The target is a glutaredoxin domain-containing protein from Streptosporangiaceae.

Target sequence: MSAISSVLSTTAISFLAAYTLWLVLTNLPRRGYASSFKDADHGGVVLYWRPGCRFCMRLRLRLRFTRLSYHEINIWKDQEAARFVRSVADGNETVPTVTVAGRAMVNPSLQQLIDAVKVSAPQLLPAEDGRKKPSQP

Starting nanobody, numbered sequentially along the chain: QVQLQESGGGLVQAGGSLRLSCAGSGRISDFHQVAWFRQAPGKEREFVSSIYLKAGITVYRDSVKGRFTIARDNAANAVYLQMNSLKPEDTAVYYCAAYRSGSPKDYWGQGTQVTVSS

In silico complex, binder last:
């Protein structure tokens, strides 16, 4: 009985430490560029988000483990962006909403986002030419 | 089921114009958006323009803003791409693609060649 309680305490401390580390890592400089709807590169990846959106934070965290450059638009600060999100989310301001080369996805998984990039904006994926399998001259 | 077909490609001198059309076997208005992409030999496919049919919102890649116009042609059940002031770097196979709201499935045409000679 005490060994089970000790394991649960250790597990809880480990999850807190991992969560804290991820928070630190997600605050490091990243590839998301704050933009407006007018200034964003709509041929690439545009993430529409708002303050207080937990799903937005989760997606942004996962994006930090990719080398993908993208634009972020806070829909609370950009009326045109909010209007756009309503037009693709059946009248709702559902976030996160992502466009990849103009293809809109409401609350996509990272997998769905990366798959769309591979099809529609492959130039945004990390350059693989100099990073292919090690090869000798 | 729904198939997209591009038309209107061809050879044109620099500074000239072409109009590409994207039509489907079904109603194009059933999609939430239609987009144009292009791919030059040896290059990755790149976005050109998109129209969100419900709201009429259009977006363009920076290099074609002011030269290209995407619009819906209700009479022809199609979306067109008017390309003006064409440059040799616009030479590519142009594809249209269509998407439905809330669906991961996409629909692509076979492509139409655009060649801009200097």
């Amino acid at each position: 009985m005490s060994a089970i309680s000790s394991v649960l305490s250790t597990t809880a401390i480990s999850f807190l430490a991992a969560y804290t580390l991820w928070l630190v890592l997600t605050n490091l400089p990243r590839r998301g560029y704050a933009s407006s709807f007018k200034d964003a590169d709509h041929g690439g990846v545009v993430l529409y988000w708002r303050p207080g959106c937990r799903f937005c934070m989760r997606l942004r965290l996962r994006l930090r483990f990719t080398r993908l450059s993208y634009h972020e638009i806070n829909i609370w600060k950009d009326q045109e962006a909010a209007r756009f999100v309503r037009s693709v989310a059946d009248g709702n301001e559902t976030v996160p909403t992502v466009t990849v080369a103009g293809r809109a996805m409401v609350n996509p998984s990272l997998q769905q986002l990366i798959d769309a990039v591979k099809v529609s904006a492959p130039q945004l994926l990390p350059a693989e030419d100099g990073r292919k399998k090690p090869s000798q001259p | 089921q729904v198939q997209l077909q591009e038309s209107g490609g061809g050879l044109v001198q620099a500074g000239g114009s072409l109009r590409l059309s994207c039509a489907g076997s079904g109603r194009i208005s059933d999609f939430h958006q239609v987009a144009w992409f292009r791919q030059a030999p040896g290059k990755e496919r790149e976005f050109v323009s998109s129209i969100y049919l419900k709201a009429g919102i259009t977006v363009y890649r920076d290099s074609v803003k002011g030269r290209f116009t995407i619009a819906r042609d209700n009479a022809a059940n199609a979306v067109y791409l008017q390309m003006n002031s064409l440059k040799p770097e616009d030479t590519a196979v142009y594809y249209c693609a269509a998407y439905r709201s809330g669906s991961p499935k996409d629909y692509w045409g076979q492509g139409t060649q655009v060649t801009v000679s200097s």

All structures and binding outcomes described here come from computation, not measurement.

The first design changes the binder's glycine 102 to asparagine, which is expected to hurt. This CDR3 glycine has no steady target contact, yet the variant cannot be placed on the target with confidence. Contacts do not explain the loss, though the loop may need glycine's backbone freedom.

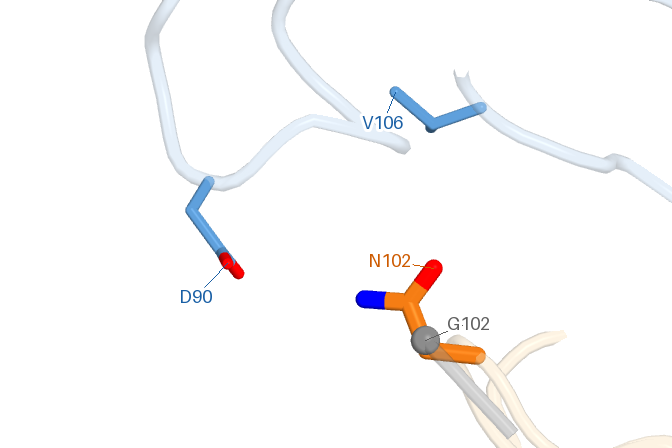
Binder glycine 102 to asparagine near target Asp90 and Val106, with the old side chain gray, the new one orange and target residues blue. In every panel, a dashed line is a polar contact in that particular model; a bond that most other predictions lack is treated as absent in the text.

Changing tyrosine 52 to leucine in CDR2 is disfavored by the calculation. The tyrosine of the parent, the best design so far, lies against the target's Phe84, Val88 and Gly102 and hydrogen-bonds to that glycine's backbone. Leucine offers neither a ring nor a polar group, which may be why the binding mode becomes uncertain.

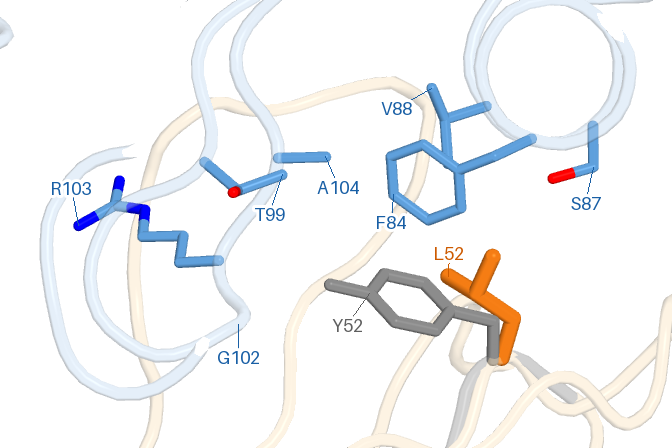
Tyrosine 52 to leucine, overlaid on the parent's pose, with target Phe84, Val88 and Gly102.

Serine 50 to methionine, also in CDR2, is expected to hurt. The serine only grazes the target's Gly102, and the variant has no reliable placement. There may be too little room here for a long side chain.

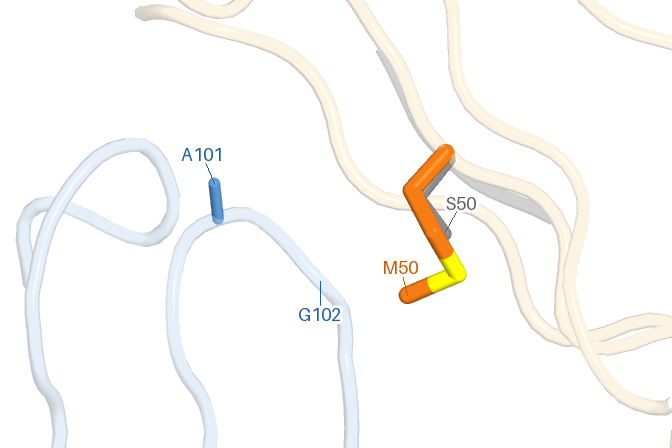
Serine 50 to methionine beside target Ala101 and Gly102.

The calculation disfavors tyrosine 52 to phenylalanine. A ring remains available for the target's Phe84 and Val88, but the docking is uncertain. Since only the hydroxyl is removed, the hydrogen bond to the backbone of target Gly102 probably matters.

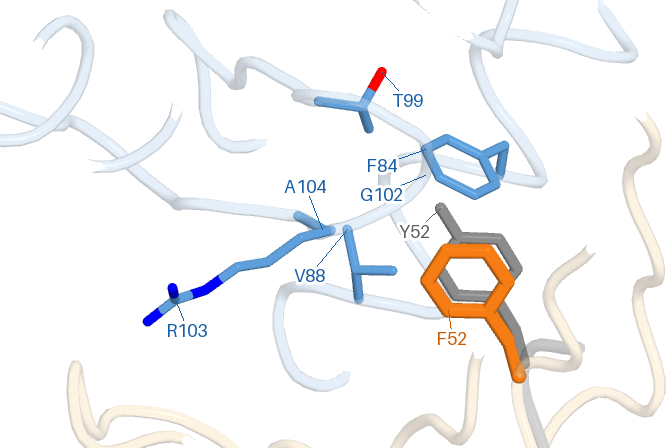
Tyrosine 52 to phenylalanine with target Phe84, Val88 and Gly102.

In CDR3, tyrosine 99 to glutamine is expected to hurt. The parent's ring rests against Arg103, on a target strand, whereas the variant finds no dependable pose. A smaller amide may be a poor replacement for that broad surface.

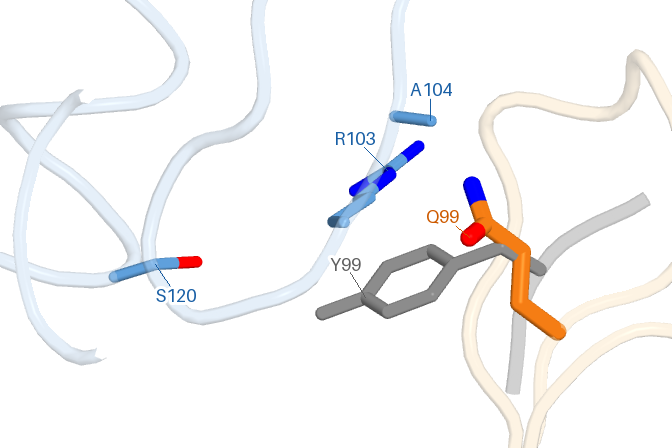
Tyrosine 99 to glutamine near target Arg103, Ala104 and Ser120.

Aspartate 106 to isoleucine is disfavored by the calculation. This CDR3 aspartate forms a salt bridge with the target's Arg103. A hydrocarbon side chain cannot pair with that charge, a likely reason the modelled complex becomes unreliable.

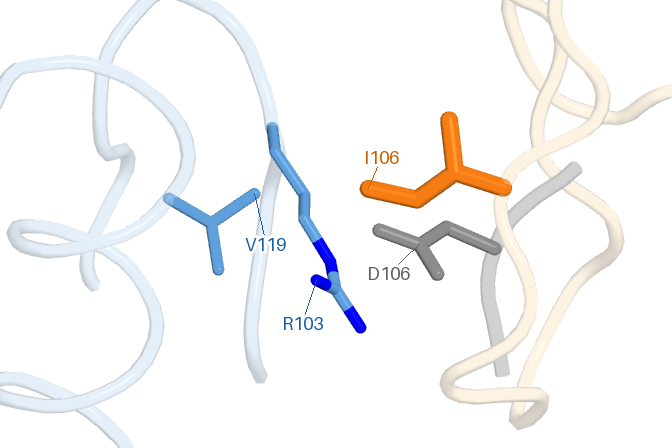
Aspartate 106 to isoleucine with target Arg103 and Val119.

Replacing tyrosine 52 with tryptophan is expected to hurt, and leaves the pose in doubt. The indole is larger and carries its hydrogen-bond donor in a different place. Together with leucine and phenylalanine, this suggests that the site between target Phe84 and Gly102 needs both tyrosine's shape and its hydroxyl.

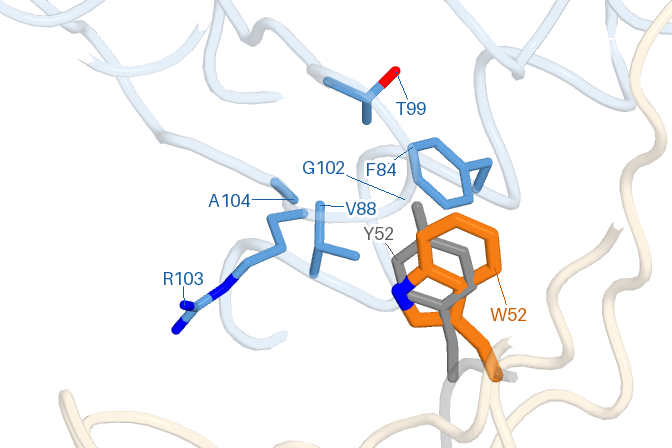
Tyrosine 52 to tryptophan with target Phe84, Val88 and Gly102.

Changing the binder's serine 103 to arginine is expected to make little difference. Old and new residues both just brush the target's Arg103, so this CDR3 position seems peripheral enough to tolerate extra size and charge. The substitution is not kept.

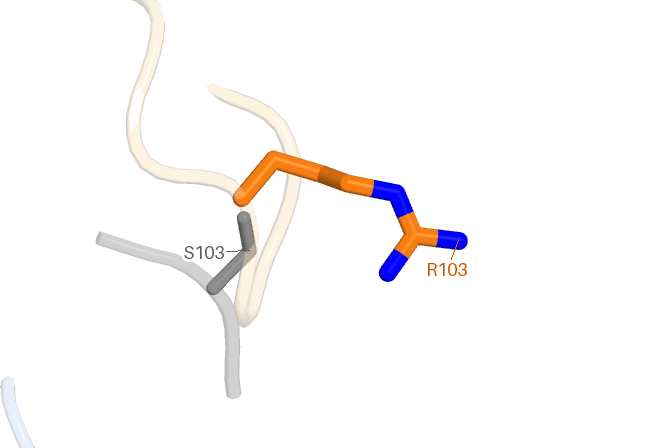
Binder serine 103 to arginine, with no target residue close enough to be drawn.

Valine 59 to tyrosine in CDR2 is disfavored by the calculation. The valine sits against His42 in a target loop, and the variant cannot be docked with confidence. The ring may be too bulky for that space.

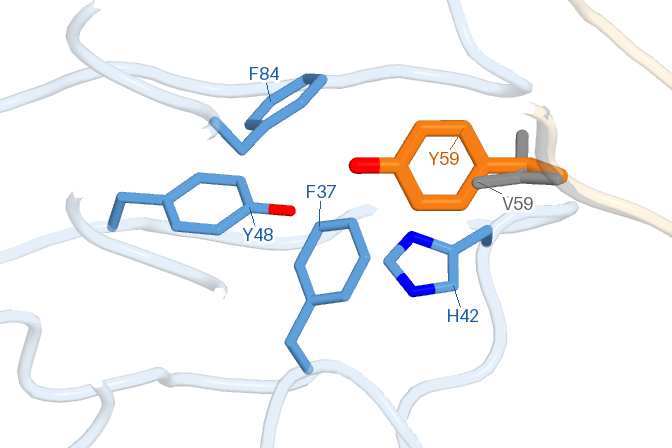
Valine 59 to tyrosine, overlaid on the parent's pose, with target Phe37, His42, Tyr48 and Phe84.

Tyrosine 99 to glycine is expected to hurt. Removing the side chain takes away the surface that lay against the target's Arg103, and no convincing pose remains. The added backbone flexibility may also unsettle CDR3. The starting nanobody is still the parent.

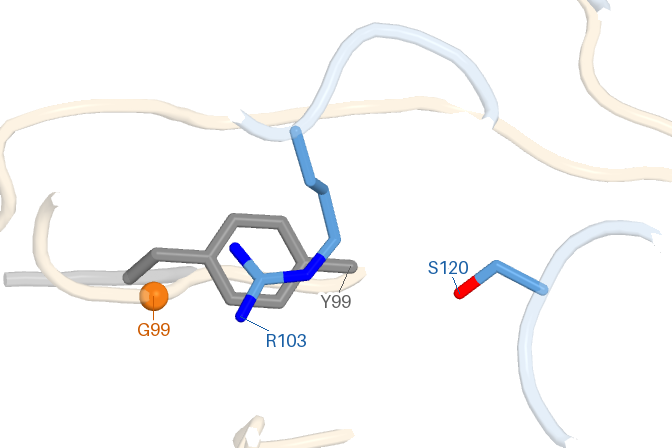
Tyrosine 99 to glycine with target Arg103 and Ser120.

Serine 101 to methionine in CDR3 is expected to help, and this design becomes the parent. The serine has no steady contact, while methionine makes a glancing one with Val88 on a target helix. The binder's Tyr52 meanwhile loses its packing against that valine. A flexible nonpolar side chain plausibly suits this spot, but so light a contact explains the gain only in part.

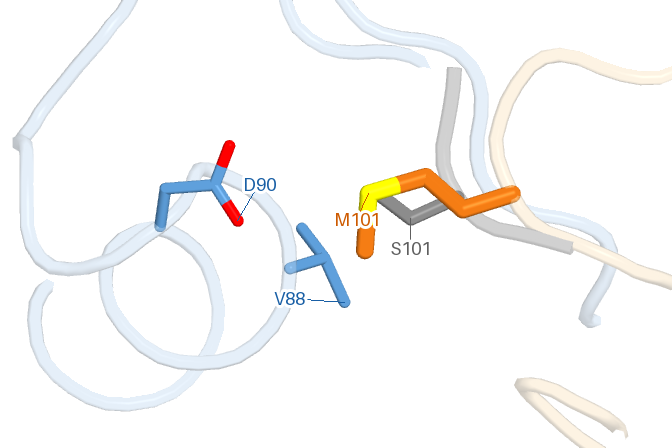
Serine 101 to methionine near target Val88 and Asp90.

With Met101 in place, histidine 32 to isoleucine in CDR1 is strongly disfavored by the calculation. The histidine touches the target's Val88 and Ala104 only lightly, yet without it the nanobody has no trustworthy placement. Those contacts seem too slight to account for such a loss. The flat, polar ring may support the neighboring loops in a way that a branched hydrocarbon cannot.

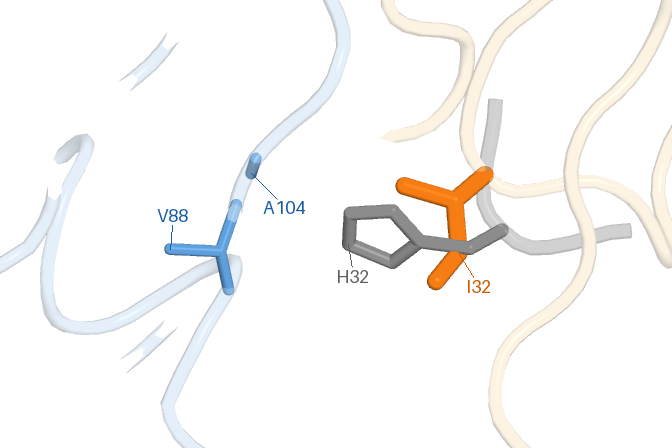
Histidine 32 to isoleucine with target Val88 and Ala104.

Valine 59 to isoleucine is expected to hurt. In the current parent, the valine lies against the target's Phe37 and His42. Isoleucine keeps the histidine contact but loses the phenylalanine, and although the binder's Tyr52 regains its packing on target Val88, that does not make up the difference. Both larger residues tried here do worse, which suggests a snug site already filled by valine.

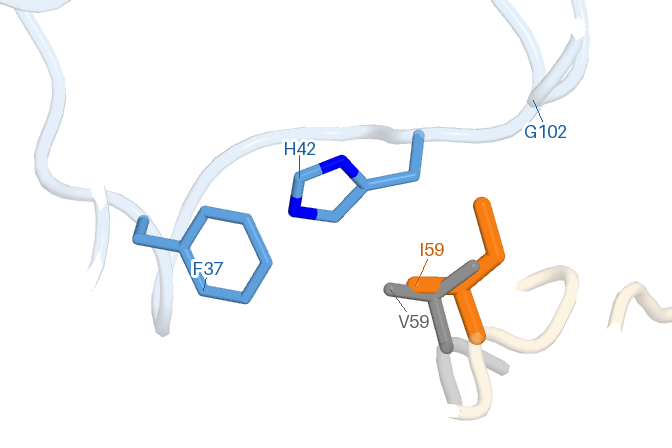
Valine 59 to isoleucine with target Phe37, His42 and Gly102.

Changing aspartate 106 to asparagine is expected to hurt badly. Asparagine has nearly the same size and shape but no charge, so it cannot form the salt bridge with the target's Arg103, and the pose becomes uncertain. Taken with the isoleucine result, this points to the negative charge itself as the requirement, since polarity alone is not enough.

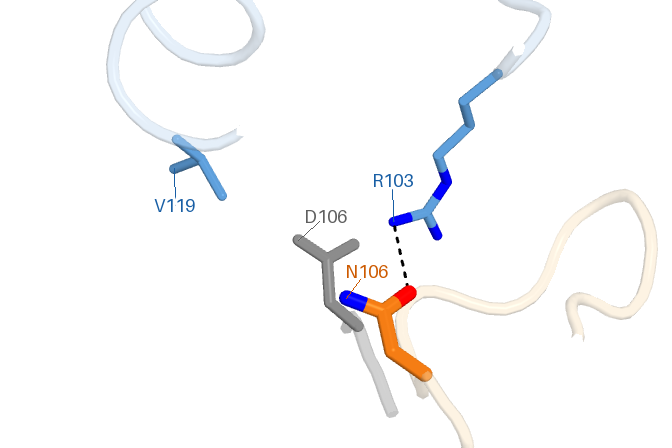
Aspartate 106 to asparagine with target Arg103 and Val119.

The calculation strongly favors tyrosine 99 to arginine, and this design, which keeps Met101, becomes the parent. Arginine lies against the target's Arg103 as tyrosine did, and adds a hydrogen bond to the backbone of target Ala101. Two positive charges now sit close together, but guanidinium groups can stack, and the binder's Asp106 may offset the repulsion.

Other contacts shift too. The binder's Ile57 gains packing on target Phe37, and its Asp62 makes a backbone hydrogen bond with target Asp41 despite their like charges. The binder's Arg45 loses a hydrogen bond to the backbone of target Val119. Arginine probably suits position 99 because it combines a flat surface with donors that reach the target's backbone, a reach that the shorter glutamine lacks.

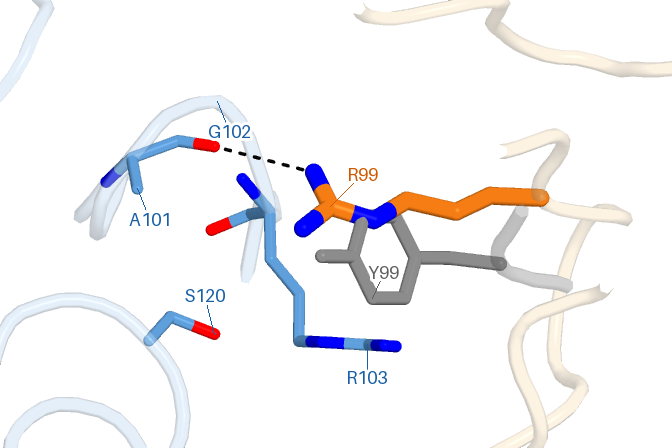
Tyrosine 99 to arginine with target Ala101, Gly102, Arg103 and Ser120.

Arginine 99 to methionine is expected to hurt considerably, so arginine stays. Methionine removes the clash of like charges, but it loses the hydrogen bond to target Ala101 and only skims target Arg103. A long side chain is apparently not enough, and the bond and packing seem to outweigh any repulsion.

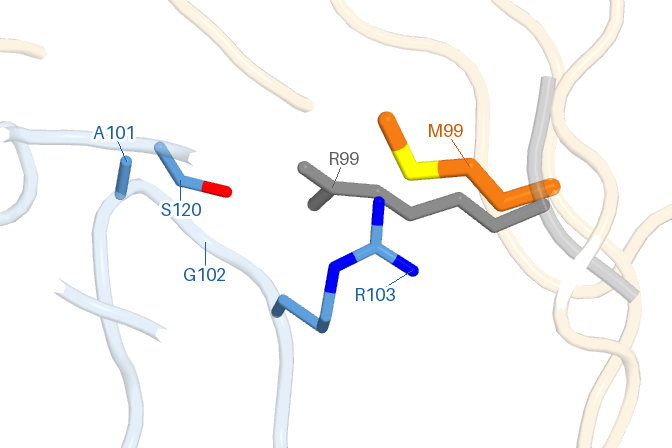
Arginine 99 to methionine with target Ala101, Gly102, Arg103 and Ser120.

The best design overall carries two substitutions, serine 101 to methionine and tyrosine 99 to arginine. The calculation favors it over the starting nanobody by a wide margin and predicts its interface with confidence.

Final sequence: QVQLQESGGGLVQAGGSLRLSCAGSGRISDFHQVAWFRQAPGKEREFVSSIYLKAGITVYRDSVKGRFTIARDNAANAVYLQMNSLKPEDTAVYYCAARRMGSPKDYWGQGTQVTVSS

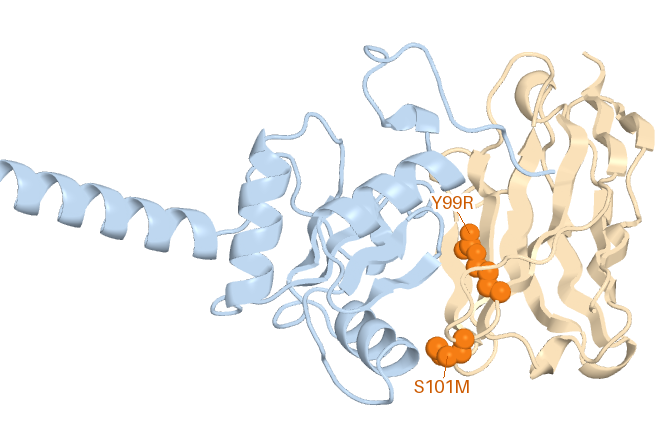
The whole final complex, with the target pale blue, the binder pale orange and the side chains that differ from the start as orange spheres.

For this target, the predictions favor a binder that grips the stretch from Ala101 to Arg103. They favor arginine at binder position 99, to lie against target Arg103 and hydrogen-bond to the Ala101 backbone, and a negative charge at 106 for the salt bridge. Tyrosine is preferred at 52, with its ring on target Phe84 and its hydroxyl at the Gly102 backbone. A compact valine suits 59, against target Phe37 and His42, while histidine at 32 and methionine at 101 are favored near target Val88.

Several binder residues contribute to the modelled interface without having been varied. Gln33 hydrogen-bonds to the target's Gly102 backbone, and Ile57 lies against target Phe37 and Phe84. In the framework, the binder's Phe37 and Phe47 cover target Ala101, while Tyr60, Asp62 and Lys65 make hydrogen bonds along the target stretch from Lys38 to His42.

The predictions argue against neutralizing binder position 106, replacing Tyr52 with another aromatic or leucine, and putting glutamine, glycine or methionine at 99. They also disfavor added bulk at 50 or 59. Sparse contacts do not make a position safe to change: the binder's Ser103 tolerates arginine, but the substitutions tried at its His32 and Gly102 are both expected to hurt.